# A nanobody against a MoaD/ThiS family protein

The surface covered by this nanobody was an exposed strand edge and the neighbouring end of a helix on a MoaD/ThiS family protein from Thermoprotei.

Target sequence: MLSSTARRKSLIEILVLPDRVKHKINTDKIKVKELVERIKGDLESLAILVNGKLVEDPDSTIEKRDKVVVIRQATGGI

Starting nanobody: QVQLQESGGGLVQPGGSLRLSCAASGTISKDADLGWYRQAPGKERELVASISGDDFTAYAESVEGRFTISRDNVKNTLYLQMNSLKPEDTAMYYCRDNDRGSWGQGTQVTVSS

Predicted complex (target, then binder):
């Protein structure tokens, strides 16, 4: 029996704006480049905030308990 | 061509539950990006939840914690379990194969006190 009476989030949660969609990825950690691929974006069109700080390195690691917000940016604006 | 058929909608009181089903007429890949969308009168169709493979789900923040998306790859069926329903959940609910762009016909969910 693997049972534990106390459970913590085992998922990485990412809030994507402006649509306010929360993504849940069943893993302990993920690289920024993999996150970008999974949400079908590209790094040039996203602003990725981890714990309130902008992250630009595609090899940076996001872990469970990190507060992740991704902002989709309108490229070109026309 | 895969055709999609939703069912399970209806009238329910606030706080109630419904389970929506979306049956596919053909085999859907286990990695397919499948989703539930909803459209209330006068509003744009919005994503409610999606699932891709075993390890990636997404939820509109307004339903997170109340709705659960799942799928049965043997039955080629996508599900949406909707708990703690609120009047603002009232909408036509559509299933979609996001890879193919295929839509179902929709099933109405009405939450009324």
């Amino acid at each position: 029996m693997l049972s534990s009476t106390a459970r913590r989030k085992s998922l990485i949660e990412i809030l994507v704006l402006p649509d306010r969609v929360k993504h849940k990825i069943n893993t302990d950690k993920i690289k920024v480049k993999e996150l970008v691929e999974r949400i079908k974006g590209d790094l040039e069109s996203l602003a990725i905030l981890v714990n309130g700080k902008l992250v630009e390195d595609p090899d940076s690691t996001i872990e469970k308990r990190d507060k992740v917000v991704v902002i989709r940016q309108a490229t070109g604006g026309i | 061509q895969v055709q999609l058929q939703e069912s399970g909608g209806g009238l329910v009181q606030p706080g109630g539950s419904l389970r929506l089903s979306c049956a596919a007429s053909g085999t859907i890949s286990k990695d397919a990006d499948l989703g539930w969308y909803r459209q209330a009168p006068g509003k744009e169709r919005e994503l409610v939840a999606s699932i891709s493979g075993d390890d990636f789900t997404a939820y509109a923040e307004s339903v997170e914690g109340r709705f659960t998306i799942s799928r049965d790859n043997v039955k080629n069926t996508l599900y949406l379990q909707m708990n703690s329903l609120k009047p603002e959940d009232t909408a036509m609910y559509y299933c979609r194969d996001n890879d193919r762009g295929s839509w179902g016909q929709g099933t109405q969910v009405t939450v009324s006190s």

Numbering ran sequentially along each chain, without an antibody scheme. The binder's CDR2 region lay along the target strand, with D55, T57, Y59 and framework E61 making backbone hydrogen bonds to target N26, K24, K22 and R20, respectively. Binder F56 rested against target H23, I25 and R38, while binder D33, in CDR1, formed a salt bridge with target K40.

All structures and outcomes here came from computation, not measurement. Each step applied one or more swaps to the best design so far, called the baseline.

## Step 1: F to E at position 56, A to T at position 58

The model's output for this pair was greatly impaired binding. Binder F56 and A58 had both leaned on target H23, but the variant could not be placed reliably. Putting a charged carboxylate where a ring had met target I25 plausibly hurt, although neither swap was isolated. Both were dropped.

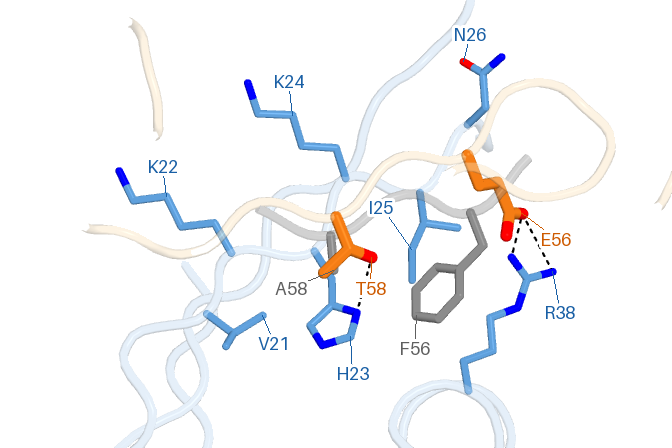
F to E at 56 and A to T at 58 near target H23, I25 and R38, with old side chains gray, new ones orange and target residues blue. In every panel, a dashed line is a polar contact in that particular model; the description keeps to bonds found in a majority of the models.

## Step 2: T to S at position 57

From what the model said, this swap likely had little effect on binding. Serine kept threonine's backbone hydrogen bond to target K24, suggesting that the missing methyl group had contributed little. The baseline stayed.

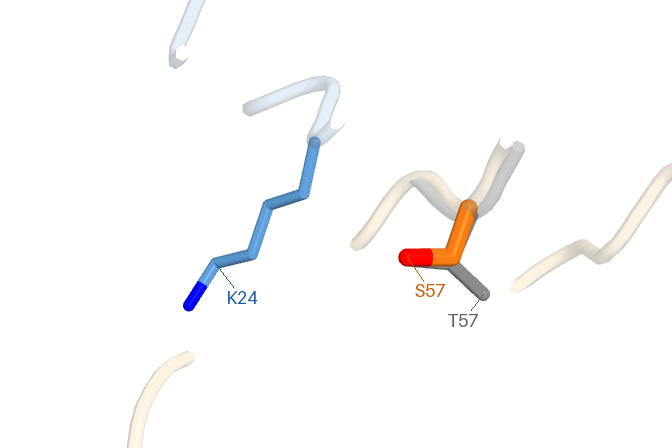
T to S at 57 beside target K24.

## Step 3: T to S at position 57, A to L at position 58

With these swaps, predicted binding came out far weaker than for the baseline, and no dependable pose emerged. Since serine alone had been tolerated, suspicion fell on leucine, which may have been too bulky for alanine's place against target H23. Neither was kept.

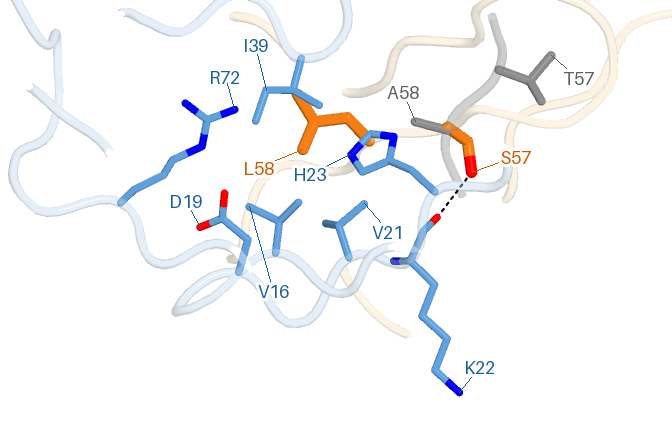
A to L at 58 and T to S at 57 near target V21, K22 and H23.

## Step 4: T to W at position 57

Once this swap was made, the modelled interaction was strengthened. Tryptophan retained the backbone bond to target K24 and added packing against K24 and N26. Its broad ring probably helped by covering surface that threonine could not reach, as even lysine offers a nonpolar stalk to lie on. W57 entered the baseline.

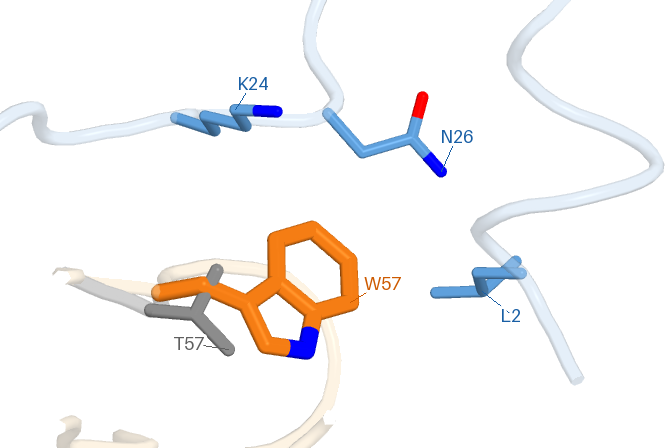
T to W at 57 beside target K24 and N26.

## Step 5: D to T at position 55, W to Y at position 57, Y to R at position 59

The model's output for this trio was severely impaired binding. The backbone bonds survived, but binder T55 lacked aspartate's salt bridge to target R38, and Y57 lacked tryptophan's packing. Binder R59 also brought a positive charge near target K24, a likely source of repulsion. Any of these could have contributed, and all were discarded.

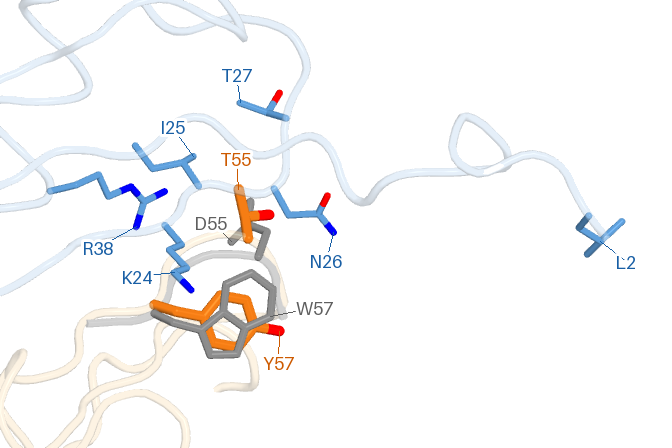
W to Y at 57 and D to T at 55 near target K24, N26 and R38.

## Step 6: D to T at position 33, F to V at position 56, Y to N at position 59

From what the model said, these swaps likely diminished binding greatly. They removed the binder charge that had paired with target K40 and both aromatic rings at 56 and 59. With the pose uncertain, the loss could not be traced to particular contacts. The baseline stayed.

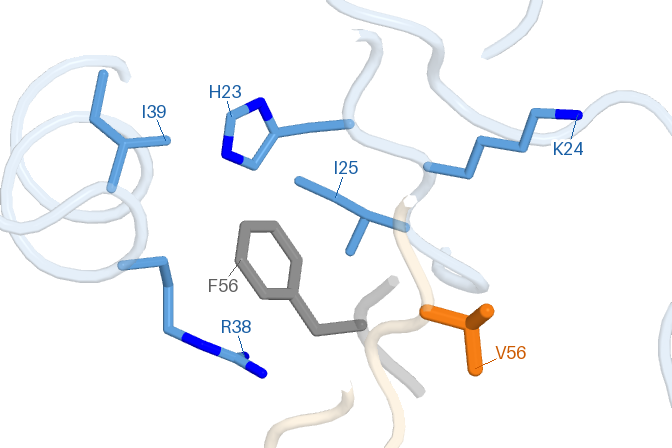
F to V at 56, laid onto the earlier design's pose, near target H23, I25 and R38.

## Step 7: D to I at position 55, Y to F at position 59

With this pair, computed binding came out stronger than for the baseline. Both positions kept their backbone bonds, to target N26 and K22. Yet isoleucine gave up the salt bridge to target R38, and binder F56 lost its packing on target H23, so the contacts did not explain the gain. I55 and F59 were carried forward.

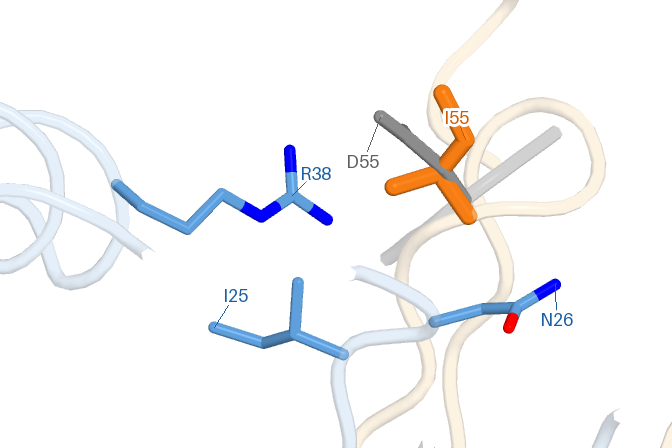
D to I at 55 near target I25, N26 and R38.

## Step 8: A to T at position 58, F to Y at position 59

Once both swaps were made, the predicted interaction was undermined. Binder T58 added a hydrogen bond to target H23 and packing on V21, while Y59 gained contact with target K24. However, binder framework L47 lost its contact with target V21. The added contacts did not amount to a better design, and both swaps were dropped.

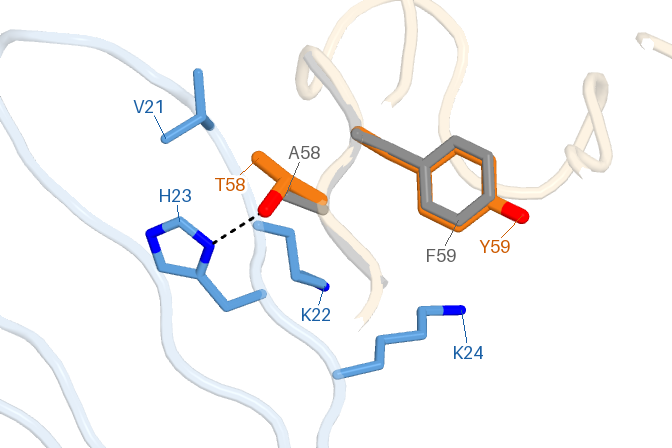
A to T at 58 and F to Y at 59 along target V21 to K24.

## Step 9: S to G at position 52, D to A at position 54, F to T at position 56

The model's output for these swaps was sharply impaired binding. Binder position 52 lost a faint touch on target R38, and 54 lost a hydrogen bond to target N26. Threonine at 56 still met target I25 but no longer R38, probably being too short to replace the ring. None was kept.

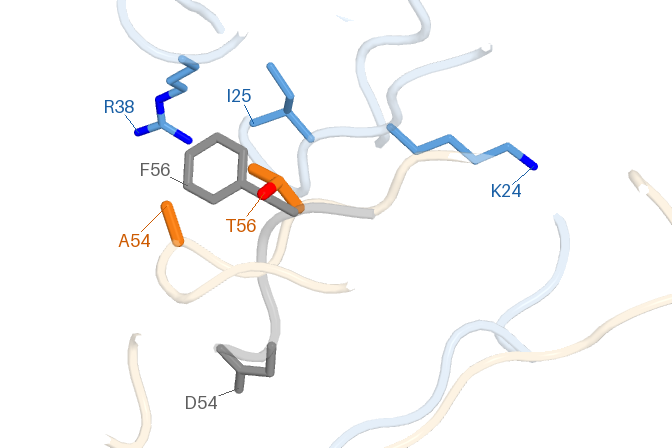
F to T at 56 and D to A at 54 near target K24, I25 and R38.

## Step 10: S to A at position 52, I to D at position 55, F to Y at position 59

From what the model said, this combination likely diminished binding. Binder A52 only grazed target R38, as serine had. The other swaps reversed step 7, restoring the R38 salt bridge and binder F56's packing on target H23. The decline agreed with that step, though again the contacts offered no reason. The baseline stayed.

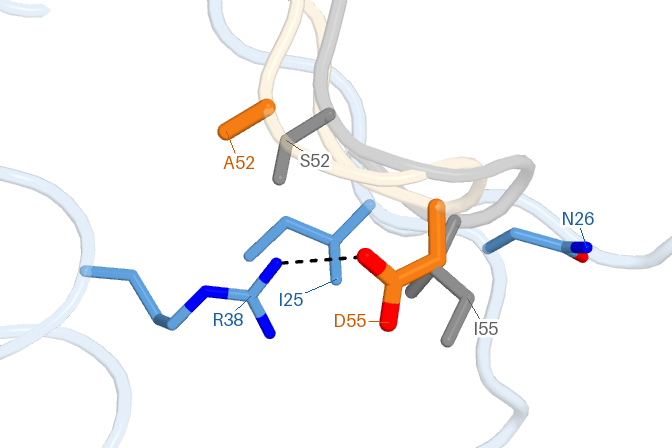
I to D at 55 and S to A at 52 near target I25, N26 and R38.

## Step 11: A to T at position 58

With this swap alone, modelled binding came out weaker than for the baseline. As in step 8, threonine hydrogen bonded to target H23 and reached V21, while binder L47 lost V21. In this setting, the larger side chain may have disturbed the neighbouring fit more than its new bond repaid. Alanine remained.

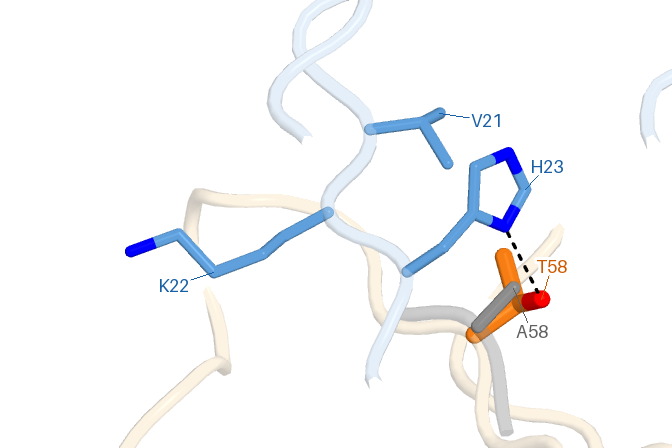
A to T at 58 beside target V21, K22 and H23.

## Step 12: D to N at position 33, I to P at position 55, F to I at position 56

Once these swaps were made, the computed interaction was badly undermined. Neutral binder N33 lost aspartate's salt bridges to target R38 and K40. Proline, which has no backbone NH, lost position 55's bond to target N26. Binder I56 still packed on target I25 and R38, so the ring's removal was not clearly responsible. All were discarded.

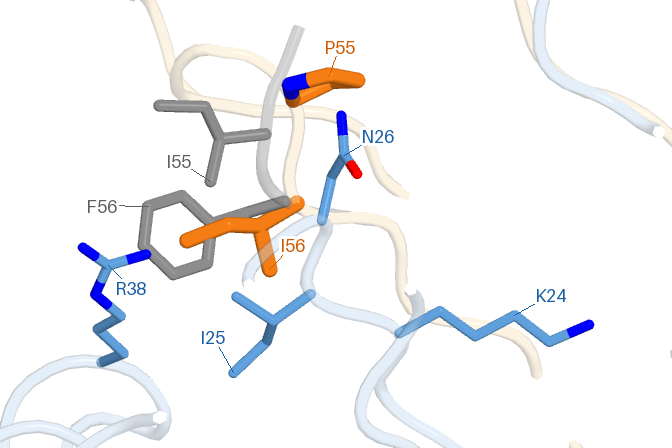
F to I at 56 and I to P at 55 near target I25, N26 and R38.

## Step 13: I to D at position 55, F to Y at position 56, A to T at position 58

The model's output for this trio was improved binding. Binder Y56 kept the packing on target I25 and R38, regained H23, and added hydrogen bonds to H23 and the R38 backbone. Binder D55 recovered its R38 salt bridge, while T58 simply packed on H23, as alanine had. Binder W57 and F59 also gained packing on target L11 and K24, respectively.

Tyrosine's hydroxyl was an attractive explanation, since the other two swaps had appeared in poorer designs, but it was not tested alone. All three entered the baseline.

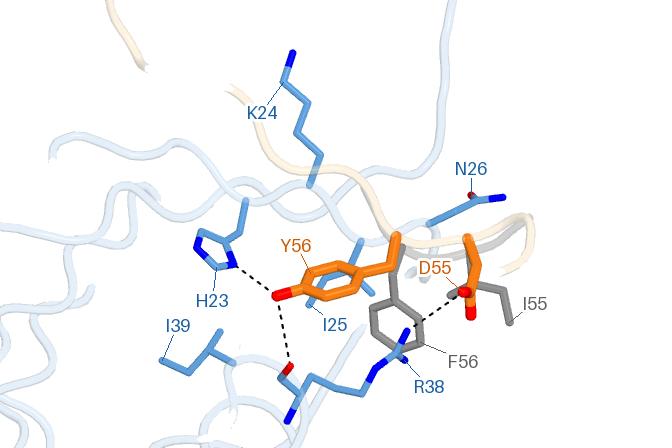
F to Y at 56 and I to D at 55 near target H23, I25, N26 and R38.

## Step 14: D to N at position 33, F to L at position 59

From what the model said, this pair likely diminished binding. Binder N33 lost the salt bridge to target K40. L59 held the backbone bond to target K22 but lost the ring's packing on K24, and binder W57 and E64 also shed packing along the strand. Lost charge and lost coverage were both plausible causes. Neither swap was kept.

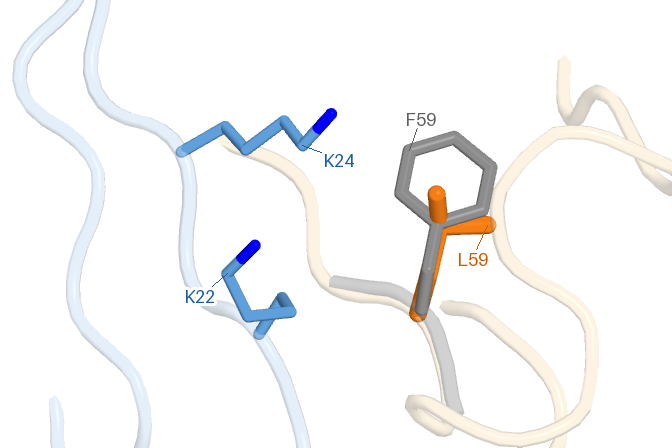
F to L at 59 beside target K22 and K24.

## Step 15: S to P at position 52, F to Y at position 59

With these swaps, predicted binding came out about equal to the baseline. Neither serine nor proline at 52 touched the target steadily, and tyrosine kept the backbone bond to target K22. Packing on K24 and binder D55's salt bridge to R38 disappeared, while D55 gained packing on target N26. Neither lost contact therefore seemed indispensable. The baseline stayed.

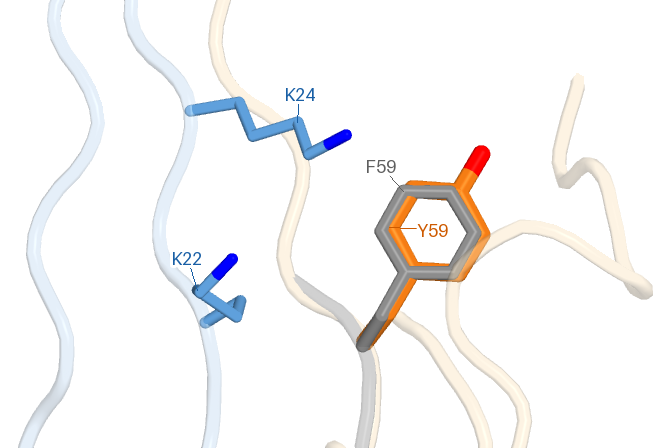
F to Y at 59 beside target K22 and K24.

## Step 16: T to Q at position 58, F to M at position 59

Once this pair was introduced, the modelled interaction was severely undermined. Binder Q58 gained a hydrogen bond to target H23 and packing on V21, but M59 lost the packing on K24, and binder W57 and E64 again shed contacts. Crowding at 58 or the missing ring at 59 may have loosened the fit. Both were dropped.

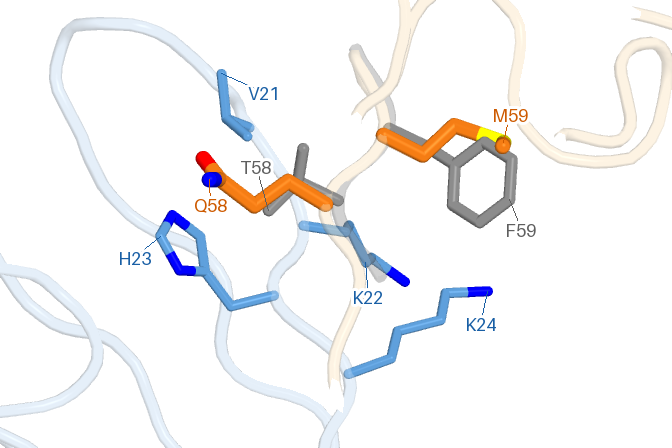
T to Q at 58 and F to M at 59 along target V21 to K24.

## Step 17: D to E at position 55, Y to F at position 56, F to Y at position 59

The model's output for these swaps was impaired binding. Binder F56 kept the ring's packing but lost tyrosine's hydrogen bonds, E55 missed the salt bridge to target R38, and Y59 lost packing on K24. Binder T58 again bonded to target H23 as L47 lost V21, echoing step 11. This supported a role for the hydroxyl at 56 without isolating it. None was kept.

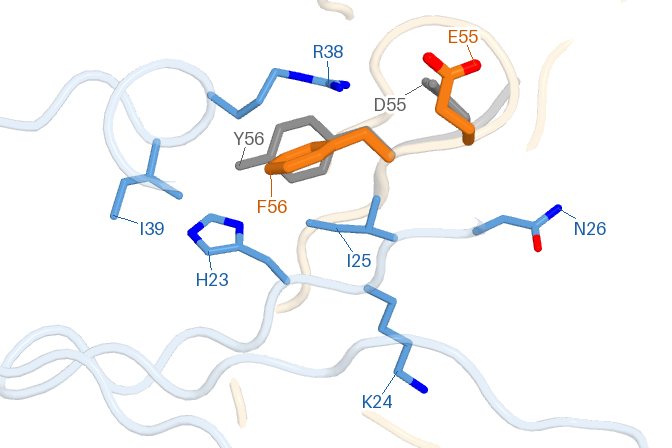
Y to F at 56 and D to E at 55 near target H23, I25, N26 and R38.

## Step 18: D to G at position 54, D to E at position 55, F to L at position 59

From what the model said, this trio likely diminished binding greatly. Binder G54 lost a light touch on target N26. E55 added a hydrogen bond to N26 but lost the R38 salt bridge, L59 lost packing on K24, and binder D33 parted from target K40. Glycine's flexibility may also have unsettled the loop. The baseline stayed.

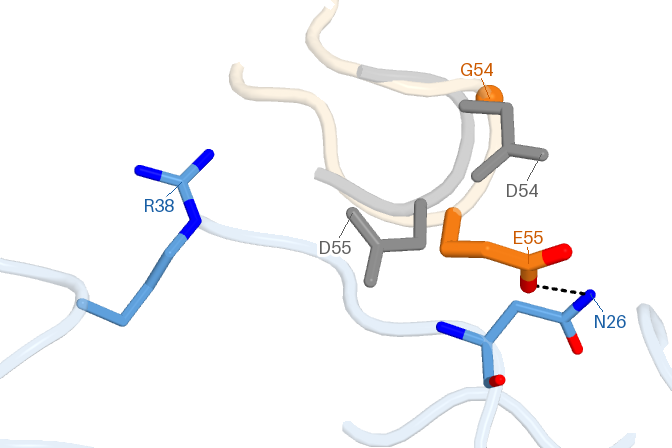
D to E at 55 and D to G at 54 near target N26 and R38.

## The final design

The best design came from step 13, with a confidently modelled interface and predicted binding far stronger than at the start. It differed from the original binder by Y56, W57, T58 and F59.

Final nanobody: QVQLQESGGGLVQPGGSLRLSCAASGTISKDADLGWYRQAPGKERELVASISGDDYWTFAESVEGRFTISRDNVKNTLYLQMNSLKPEDTAMYYCRDNDRGSWGQGTQVTVSS

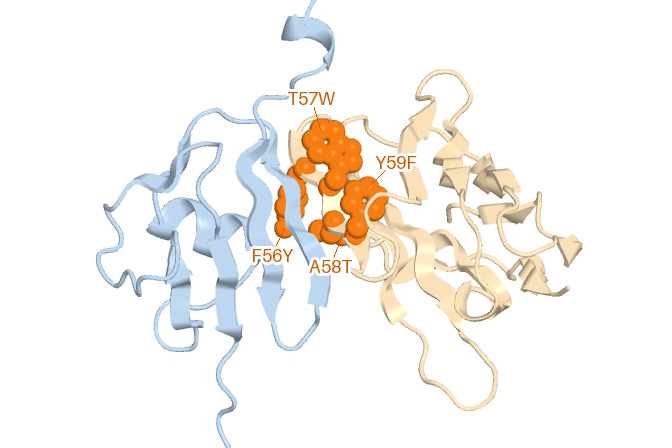
The whole final complex, with the target pale blue, the binder pale orange and side chains that differ from the start as orange spheres.

## What this target wanted from a binder

The predictions favored backbone pairing along target R20 to N26, made by binder positions 55, 57, 59 and 61, with aromatic side chains alongside. Tryptophan at 57, covering target L11, K24 and N26, had the clearest support because it was tested alone. Tyrosine suited 56, where it could both pack and hydrogen bond at target H23 and R38. Position 59 favored phenylalanine, with tyrosine sometimes tolerated. Position 58 favored something small: alanine, or threonine in the company of D55 and Y56.

Acidic binder residues complemented the basic surface, with D33 meeting target K40, E61 meeting R20, and E64 meeting K22 and K24, although the last two were never varied. Position 55 accepted aspartate or isoleucine, so its salt bridge appeared optional.

The predictions argued against removing the rings at 56 or 59, long side chains at 58, proline at 55, loss of the charge at 33 and positive charge near target K24, though each was seen only alongside other swaps.